Antibody variants against anthranilate phosphoribosyltransferase

The target was anthranilate phosphoribosyltransferase from Campylobacterota, or possibly one domain of it. Its site was a patch of helices and adjoining loops, and the binder was an antibody Fv.

Target sequence: MNTDDKELLKQVTLLGIMKKKPDETLNDVMVMLVDTGMYSMKEAKQIFKELKADKYLVDGCLTLKGITEAKAAEAMFKQG

Starting Fv: VH: QITLKESGPTLVKPTQTLTLTCTVSGFSLQDPNVHWIRQPPGKALEWLGVITDFGFALYNAAFMSRLTITKDNSKNQVVLTMNNMDPVDTATYYCARKEKLKRAFFYWGQGTLVTVSS VL: DIQMTQSPSSLSASVGDRVTITCKASQDVDKYLAWYQQKPGKAPKLLIYDATSRHTGVPDRFSGSGYGTDFTFTISSLQPEDIATYFCQQGRHFPATFGQGTKLEIK

Folding the sequences together gives this model.
Amino acid sequence: MNTDDKELLKQVTLLGIMKKKPDETLNDVMVMLVDTGMYSMKEAKQIFKELKADKYLVDGCLTLKGITEAKAAEAMFKQG
Amino acid sequence: QITLKESGPTLVKPTQTLTLTCTVSGFSLQDPNVHWIRQPPGKALEWLGVITDFGFALYNAAFMSRLTITKDNSKNQVVLTMNNMDPVDTATYYCARKEKLKRAFFYWGQGTLVTVSS
Amino acid sequence: DIQMTQSPSSLSASVGDRVTITCKASQDVDKYLAWYQQKPGKAPKLLIYDATSRHTGVPDRFSGSGYGTDFTFTISSLQPEDIATYFCQQGRHFPATFGQGTKLEIK
């Protein structure tokens, strides 16, 4: 996974976390994103680890940094 | 039990926009992602895109410029819109779902043949 | 995109024969390889997922093996109802891609 692909994957991951339903866990979000085919479970776990290390996530919650990036990703993607 | 059913026009003229609807049932509150896949006659299946449970879509780059996938959870419907149809887009269009933690398509609609011709 | 190459493209066999179809991925797809059966005018039917796992209700005569890039699908004893096209699908890399299929006929 090259750097440009990884940044896109992080953005989509943050968007998924921001849109998480109250009755879903972060693992549920990860599984649903893997289902799209955008990454493997191994790649997803590495992405989540990096998001935590870079302070996009703290204690399972998006930080302001995480929310800001997720909103930028939302503006980039087509929605229904 | 999970069902998917595609509906929409069977004949479209070149340059027109195709709109197909996938109606789903059997899961309600935590619907998995819904994928669109097509099969030109006598050819391999082509994956088109996916609408996530979160409401945003990912697309195969080959179709991204003309393809939009949306959903309406209150109607259990996923809608595919493909602009600027061409005779090469003649295919059977399927909506499909995977199973949790699986990478294969476990559930398929019956498919709808869309013919693009004058 | 990951290219999925099936061999052979068509195959003719007798009832009771062992049938083997291969699928080669252009890159490593781990175990994330599925096999489908498709009869004319019908939607694909999943037979094997994760390279080796039979889907519910699939007869024991259908099996899969392989890992990484080289995969094999086997029908241990061909039955008349097995006339169909069979194809593989990788689910490791975006976008999902499918083999062109192997048309299986009875002699």
């Amino acid at each position: 996974m090259n750097t440009d692909d990884k940044e896109l994957l992080k953005q989509v991951t943050l968007l998924g976390i921001m849109k998480k339903k109250p009755d879903e866990t972060l693992n549920d979000v990860m599984v649903m994103l893997v289902d799209t085919g955008m990454y493997s479970m191994k790649e997803a776990k590495q992405i989540f680890k990096e998001l935590k290390a870079d302070k996009y996530l703290v204690d399972g919650c998006l930080t302001l940094k995480g929310i800001t990036e997720a909103k930028a990703a939302e503006a980039m993607f087509k929605q229904g | 039990q999970i069902t998917l059913k595609e509906s929409g026009p069977t004949l479209v003229k070149p340059t027109q926009t195709l709109t197909l609807t996938c109606t789903v049932s059997g899961f309600s509150l935590q619907d998995p992602n819904v994928h669109w896949i097509r099969q030109p006659p006598g050819k391999a299946l082509e994956w088109l895109g996916v609408i996530t449970d979160f409401g945003f879509a990912l697309y195969n780059a080959a179709f991204m410029s003309r393809l939009t996938i949306t959903k309406d959870n209150s109607k259990n419907q996923v809608v595919l819109t493909m602009n600027n149809m061409d005779p090469v887009d003649t295919a059977t269009y399927y909506c499909a779902r995977k199973e949790k933690l699986k990478r294969a398509f476990f559930y398929w609609g019956q498919g709808t043949l869309v013919t693009v011709s004058s | 995109d990951i290219q999925m190459t099936q061999s052979p493209s068509s195959l003719s066999a007798s009832v009771g024969d062992r049938v083997t179809i291969t699928c080669k991925a252009s890159q490593d797809v781990d175990k994330y390889l599925a096999w489908y059966q498709q009869k004319p005018g019908k939607a694909p039917k999943l037979l094997i997922y994760d390279a080796t796992s039979r889907h519910t209700g699939v007869p024991d005569r259908f099996s899969g093996s392989g890992y990484g890039t080289d995969f094999t699908f086997t029908i241990s004893s061909l039955q008349p109802e097995d006339i169909a096209t069979y194809f593989c699908q990788q689910g490791r890399h975006f976008p999902a891609t499918f083999g062109q299929g192997t048309k299986l006929e009875i002699k």

Structures and outcomes were computed rather than measured, each reflecting a model's assessment of the interface. Binder residues are marked heavy or light and numbered sequentially along each chain. Each variant was built on and compared with the best design so far, called the reference.

1. The first variant combined heavy L to W at position 101 with heavy K to S at position 102. The leucine had rested against target V31, and the lysine had grazed target D35. As modeled, the pair appeared to impair binding severely. No reliable pose emerged; tryptophan may have been too bulky, but neither mutation was isolated.

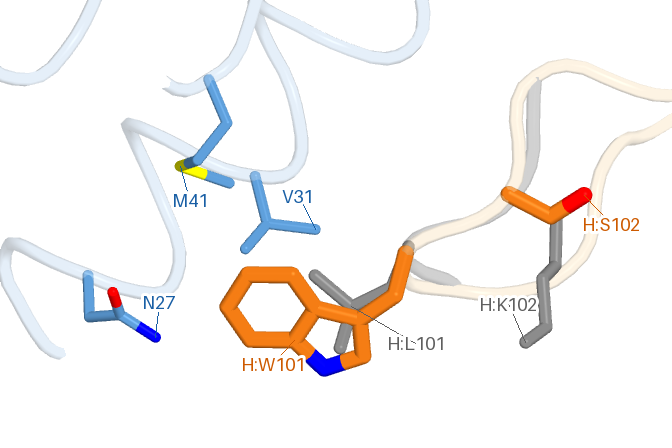
Heavy L to W at position 101 and K to S at position 102, with old side chains gray, new ones orange, and target N27, V31 and M41 blue. These views use one predicted model apiece and draw its polar contacts as dashes; the description keeps to bonds found in a majority of the models.

2. Heavy V to H at position 50 and Y to D at position 59 replaced residues touching target T36 and K78, respectively. In the prediction, they greatly compromised binding. The Fv could not be placed with confidence, perhaps because a larger, polar ring fitted poorly in the valine's space.

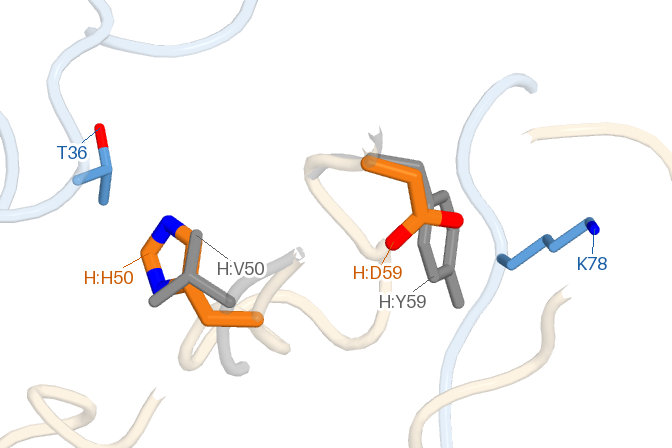
Heavy V to H at position 50 and Y to D at position 59, overlaid on the reference pose near target T36 and K78.

3. Heavy Q to T at position 30 accompanied light Y to F at position 32. The glutamine had brushed target K21 and E24; the tyrosine had no consistent partner. The calculation suggested essentially unchanged binding, and the reference stayed. Neither new residue made steady contact, consistent with peripheral positions.

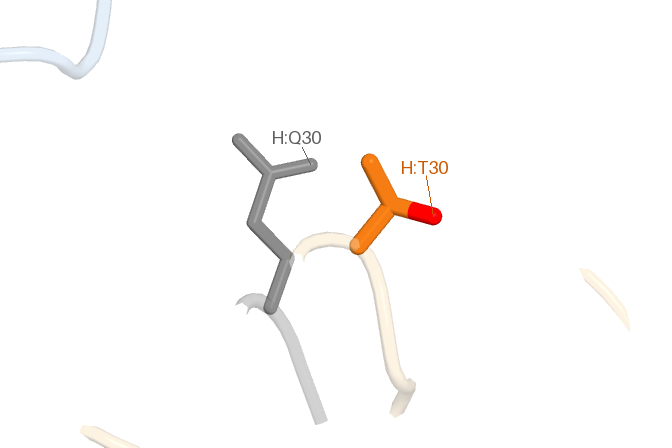
Heavy Q to T at position 30, with the reference overlaid on the variant's pose and no target residue close enough to draw.

4. Light H to L at position 93 replaced a residue that only skimmed target G37. The modeled mutation appeared to weaken binding sharply. The pose became uncertain, which so slight a contact did not explain.

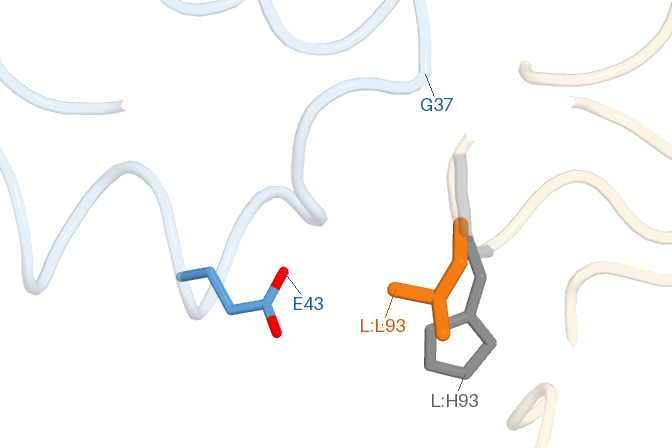
Light H to L at position 93, overlaid on the reference pose near target G37 and E43.

5. Heavy D to S at position 53 came with heavy L to I at position 58. The aspartate had formed a salt bridge with target K21 and touched M32, close to the like-charged E24; the leucine had covered target T36 and M38. Binding was predicted to suffer. No dependable pose resulted, and either the lost charge or isoleucine's different branching could have been responsible.

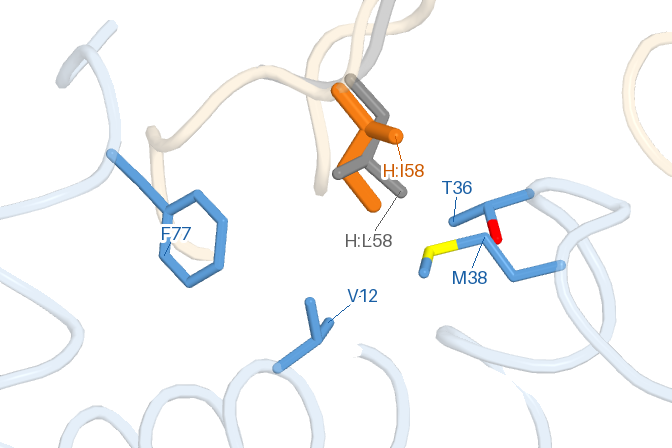
Heavy L to I at position 58, with target V12, T36, M38 and F77.

6. Heavy V to S at position 50 was paired with heavy K to R at position 100. The valine had met target T36, while the lysine had formed a salt bridge with target D28 and lain against V31. Computation suggested poorer binding. The geometry was unresolved, but both variants that made position 50 polar had declined, hinting at a preference for nonpolar packing.

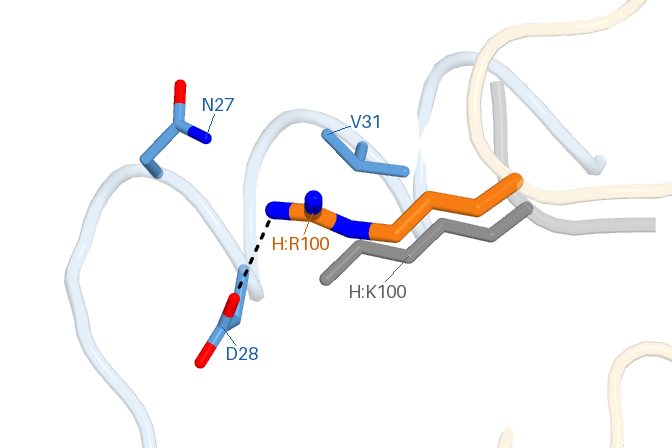
Heavy K to R at position 100, with target N27, D28 and V31.

7. Light F to Y at position 94 added a hydroxyl to a ring lying against target G37 and M38. In the model, this appeared to impair binding greatly. No convincing pose remained, possibly because the hydroxyl lacked room or a hydrogen-bond partner.

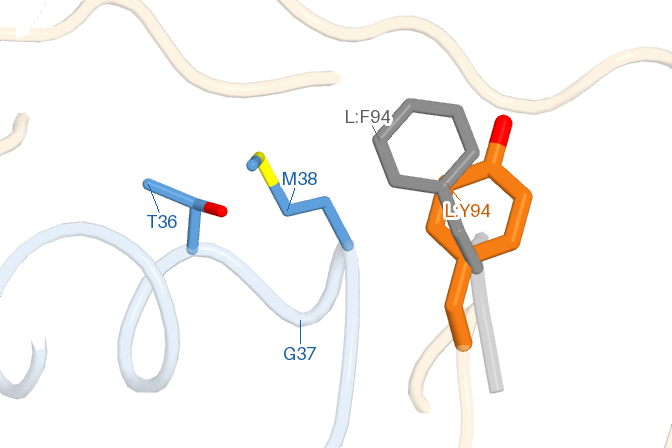
Light F to Y at position 94, with target T36, G37 and M38.

8. Heavy L to V at position 101 shortened the side chain on target V31, while light F to W at position 94 enlarged the one on target G37 and M38. Together they were predicted to compromise binding. Placement was uncertain; lost reach and crowding were both plausible causes.

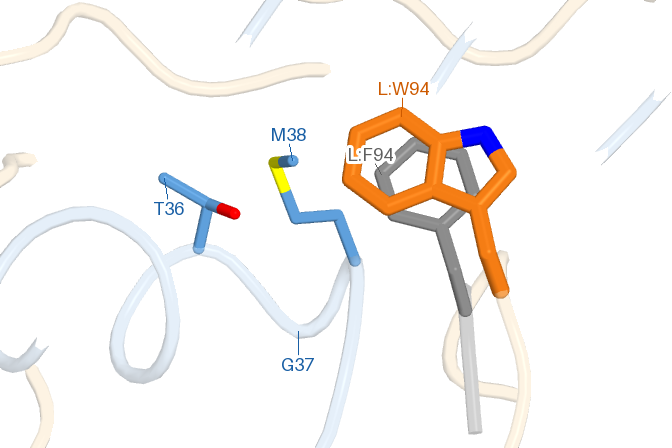
Light F to W at position 94, with target T36, G37 and M38.

9. Heavy N to L at position 33 replaced a residue hydrogen-bonded to target D35 and the backbone of M32. The calculation suggested better binding, and this variant became the reference. Leucine packed against both residues, and its backbone hydrogen-bonded to D35. The pose shifted, bringing heavy D31 near the like-charged target D35, against which heavy K98 no longer packed. Nonpolar contact with the methionine probably outweighed these costs.

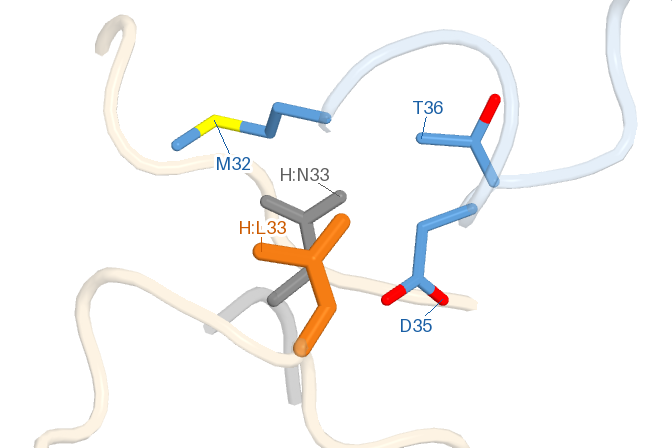
Heavy N to L at position 33, with target M32, D35 and T36.

10. Heavy H to Y at position 35 accompanied heavy G to A at position 55. The histidine had hydrogen-bonded to the side chain and backbone of target D35 and touched T36; the glycine had grazed target K78. As modeled, binding appeared far weaker. No trustworthy pose was found. Disrupted hydrogen bonding seemed likely, although the alanine may also have contributed.

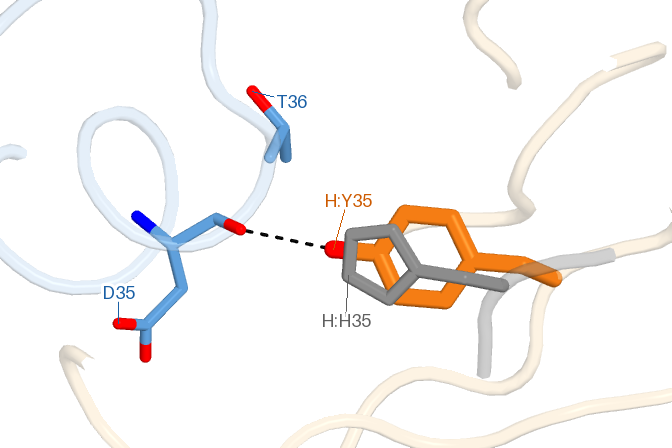
Heavy H to Y at position 35, with target D35 and T36.

11. Heavy D to N at position 31 removed the charge near target D35, and light F to I at position 94 replaced the ring on target G37 and M38. The pair was predicted to be roughly neutral and was not retained. Isoleucine kept both contacts, asparagine brushed target V31, M32 and D35, and heavy CDR2 gained contacts with target K78 and G80. A compact nonpolar residue apparently sufficed at position 94, unless opposing effects canceled.

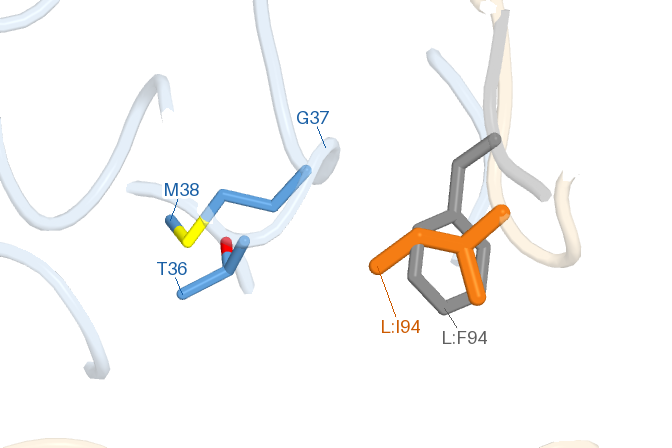
Light F to I at position 94, with target T36, G37 and M38.

12. Heavy F to R at position 56 replaced a ring nestled against target V12, L15 and F77. Computation suggested much poorer binding. The Fv had no well-defined placement, probably because this hydrophobic patch could not accommodate a charge.

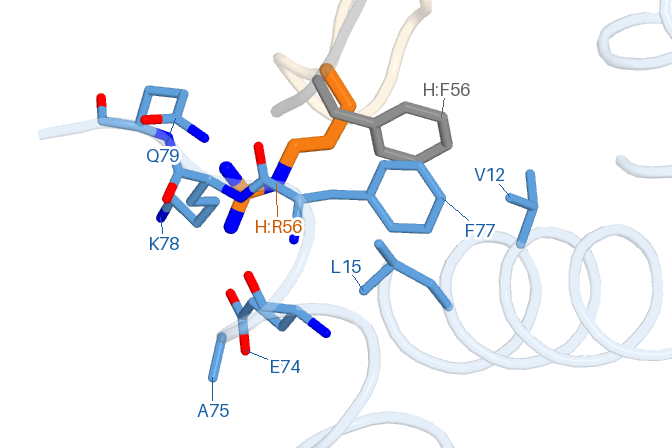
Heavy F to R at position 56, overlaid on the reference pose near target residues including V12, L15 and F77.

13. Heavy G to Y at position 55 put a large ring where glycine had scarcely reached target K78. The modeled mutation appeared to impair binding. Tyrosine found no steady partner, while heavy D53 and F54 lost their packing against target M32 and L33, respectively. The loop's shape may have depended on glycine's flexibility.

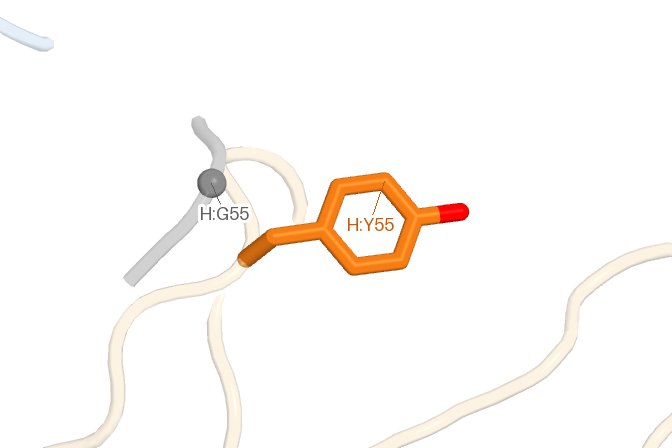
Heavy G to Y at position 55, with no target residue close enough to draw.

14. Heavy Q to T at position 30 joined heavy D to S at position 31. The glutamine had skimmed target K21 and M32, and the aspartate had sat near target D35. The pair was predicted to boost binding and was carried forward. Threonine kept the faint contacts, while serine made no steady ones. Relief of charge repulsion was plausible but unproven, since variant 11 had also removed that charge without a net gain.

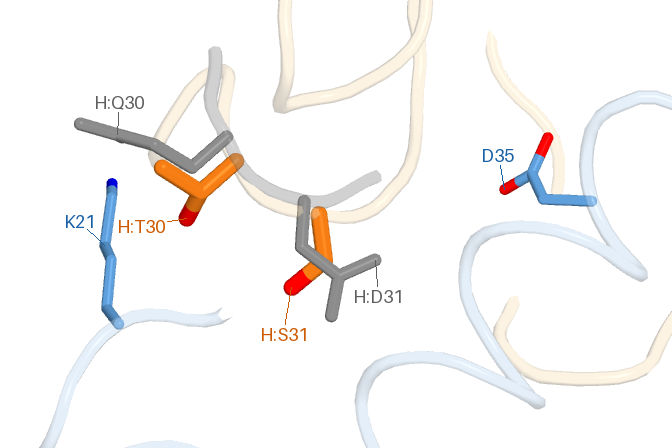
Heavy Q to T at position 30 and D to S at position 31, with target K21 and D35.

15. Heavy K to L at position 100 and R to M at position 103 replaced basic residues that, in this reference, touched target V31 and S40, respectively. The calculation suggested better binding, and both mutations were kept. Leucine only grazed target V31, while methionine settled against V34. Uncharged side chains may have suited these valines better, though neither mutation was tested alone.

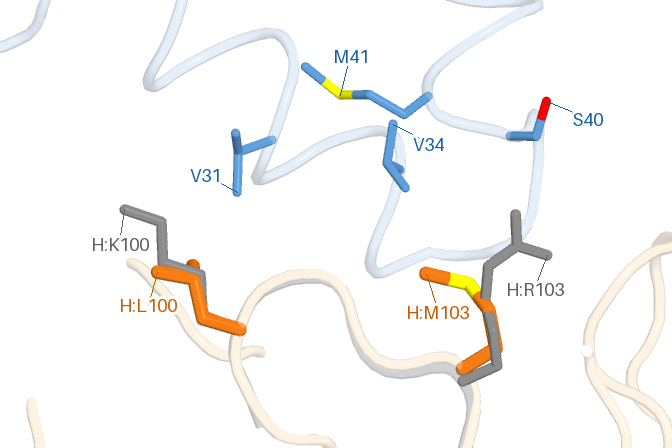
Heavy K to L at position 100 and R to M at position 103, with target V31, V34, S40 and M41.

Variant 15 was the best overall, with predicted binding far better than the start and a confidently modeled interface. Its mutations left it with heavy T30, S31, L33, L100 and M103.

Final Fv: VH: QITLKESGPTLVKPTQTLTLTCTVSGFSLTSPLVHWIRQPPGKALEWLGVITDFGFALYNAAFMSRLTITKDNSKNQVVLTMNNMDPVDTATYYCARKELLKMAFFYWGQGTLVTVSS VL: DIQMTQSPSSLSASVGDRVTITCKASQDVDKYLAWYQQKPGKAPKLLIYDATSRHTGVPDRFSGSGYGTDFTFTISSLQPEDIATYFCQQGRHFPATFGQGTKLEIK

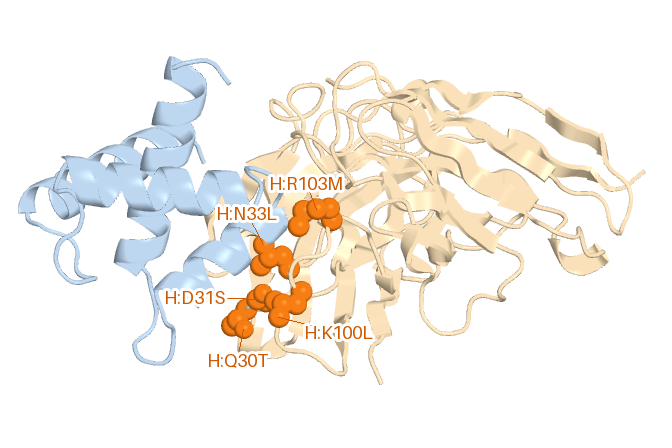
The final complex, with the target pale blue, the binder pale orange and side chains differing from the start as orange spheres.

The predictions favored broad nonpolar packing around a few polar anchors. Heavy F54 and F56 covered the hydrophobic surface that included target V12, L15, L33 and F77. Heavy V50, heavy L58 and light F94 covered target T36 to M38, while heavy L33, L101 and M103 met target M32, V31 and V34, respectively. Heavy H35 and K98 hydrogen-bonded to target D35, and salt bridges joined heavy D53 to target K21 and light R92 to target E43.

The predictions also favored keeping heavy G55 and light H93. They disfavored arginine at heavy position 56 and anything larger or more polar than phenylalanine at light position 94. Less firmly, because the mutations came in pairs, they argued against polar residues at heavy position 50 and an acidic residue facing target D35.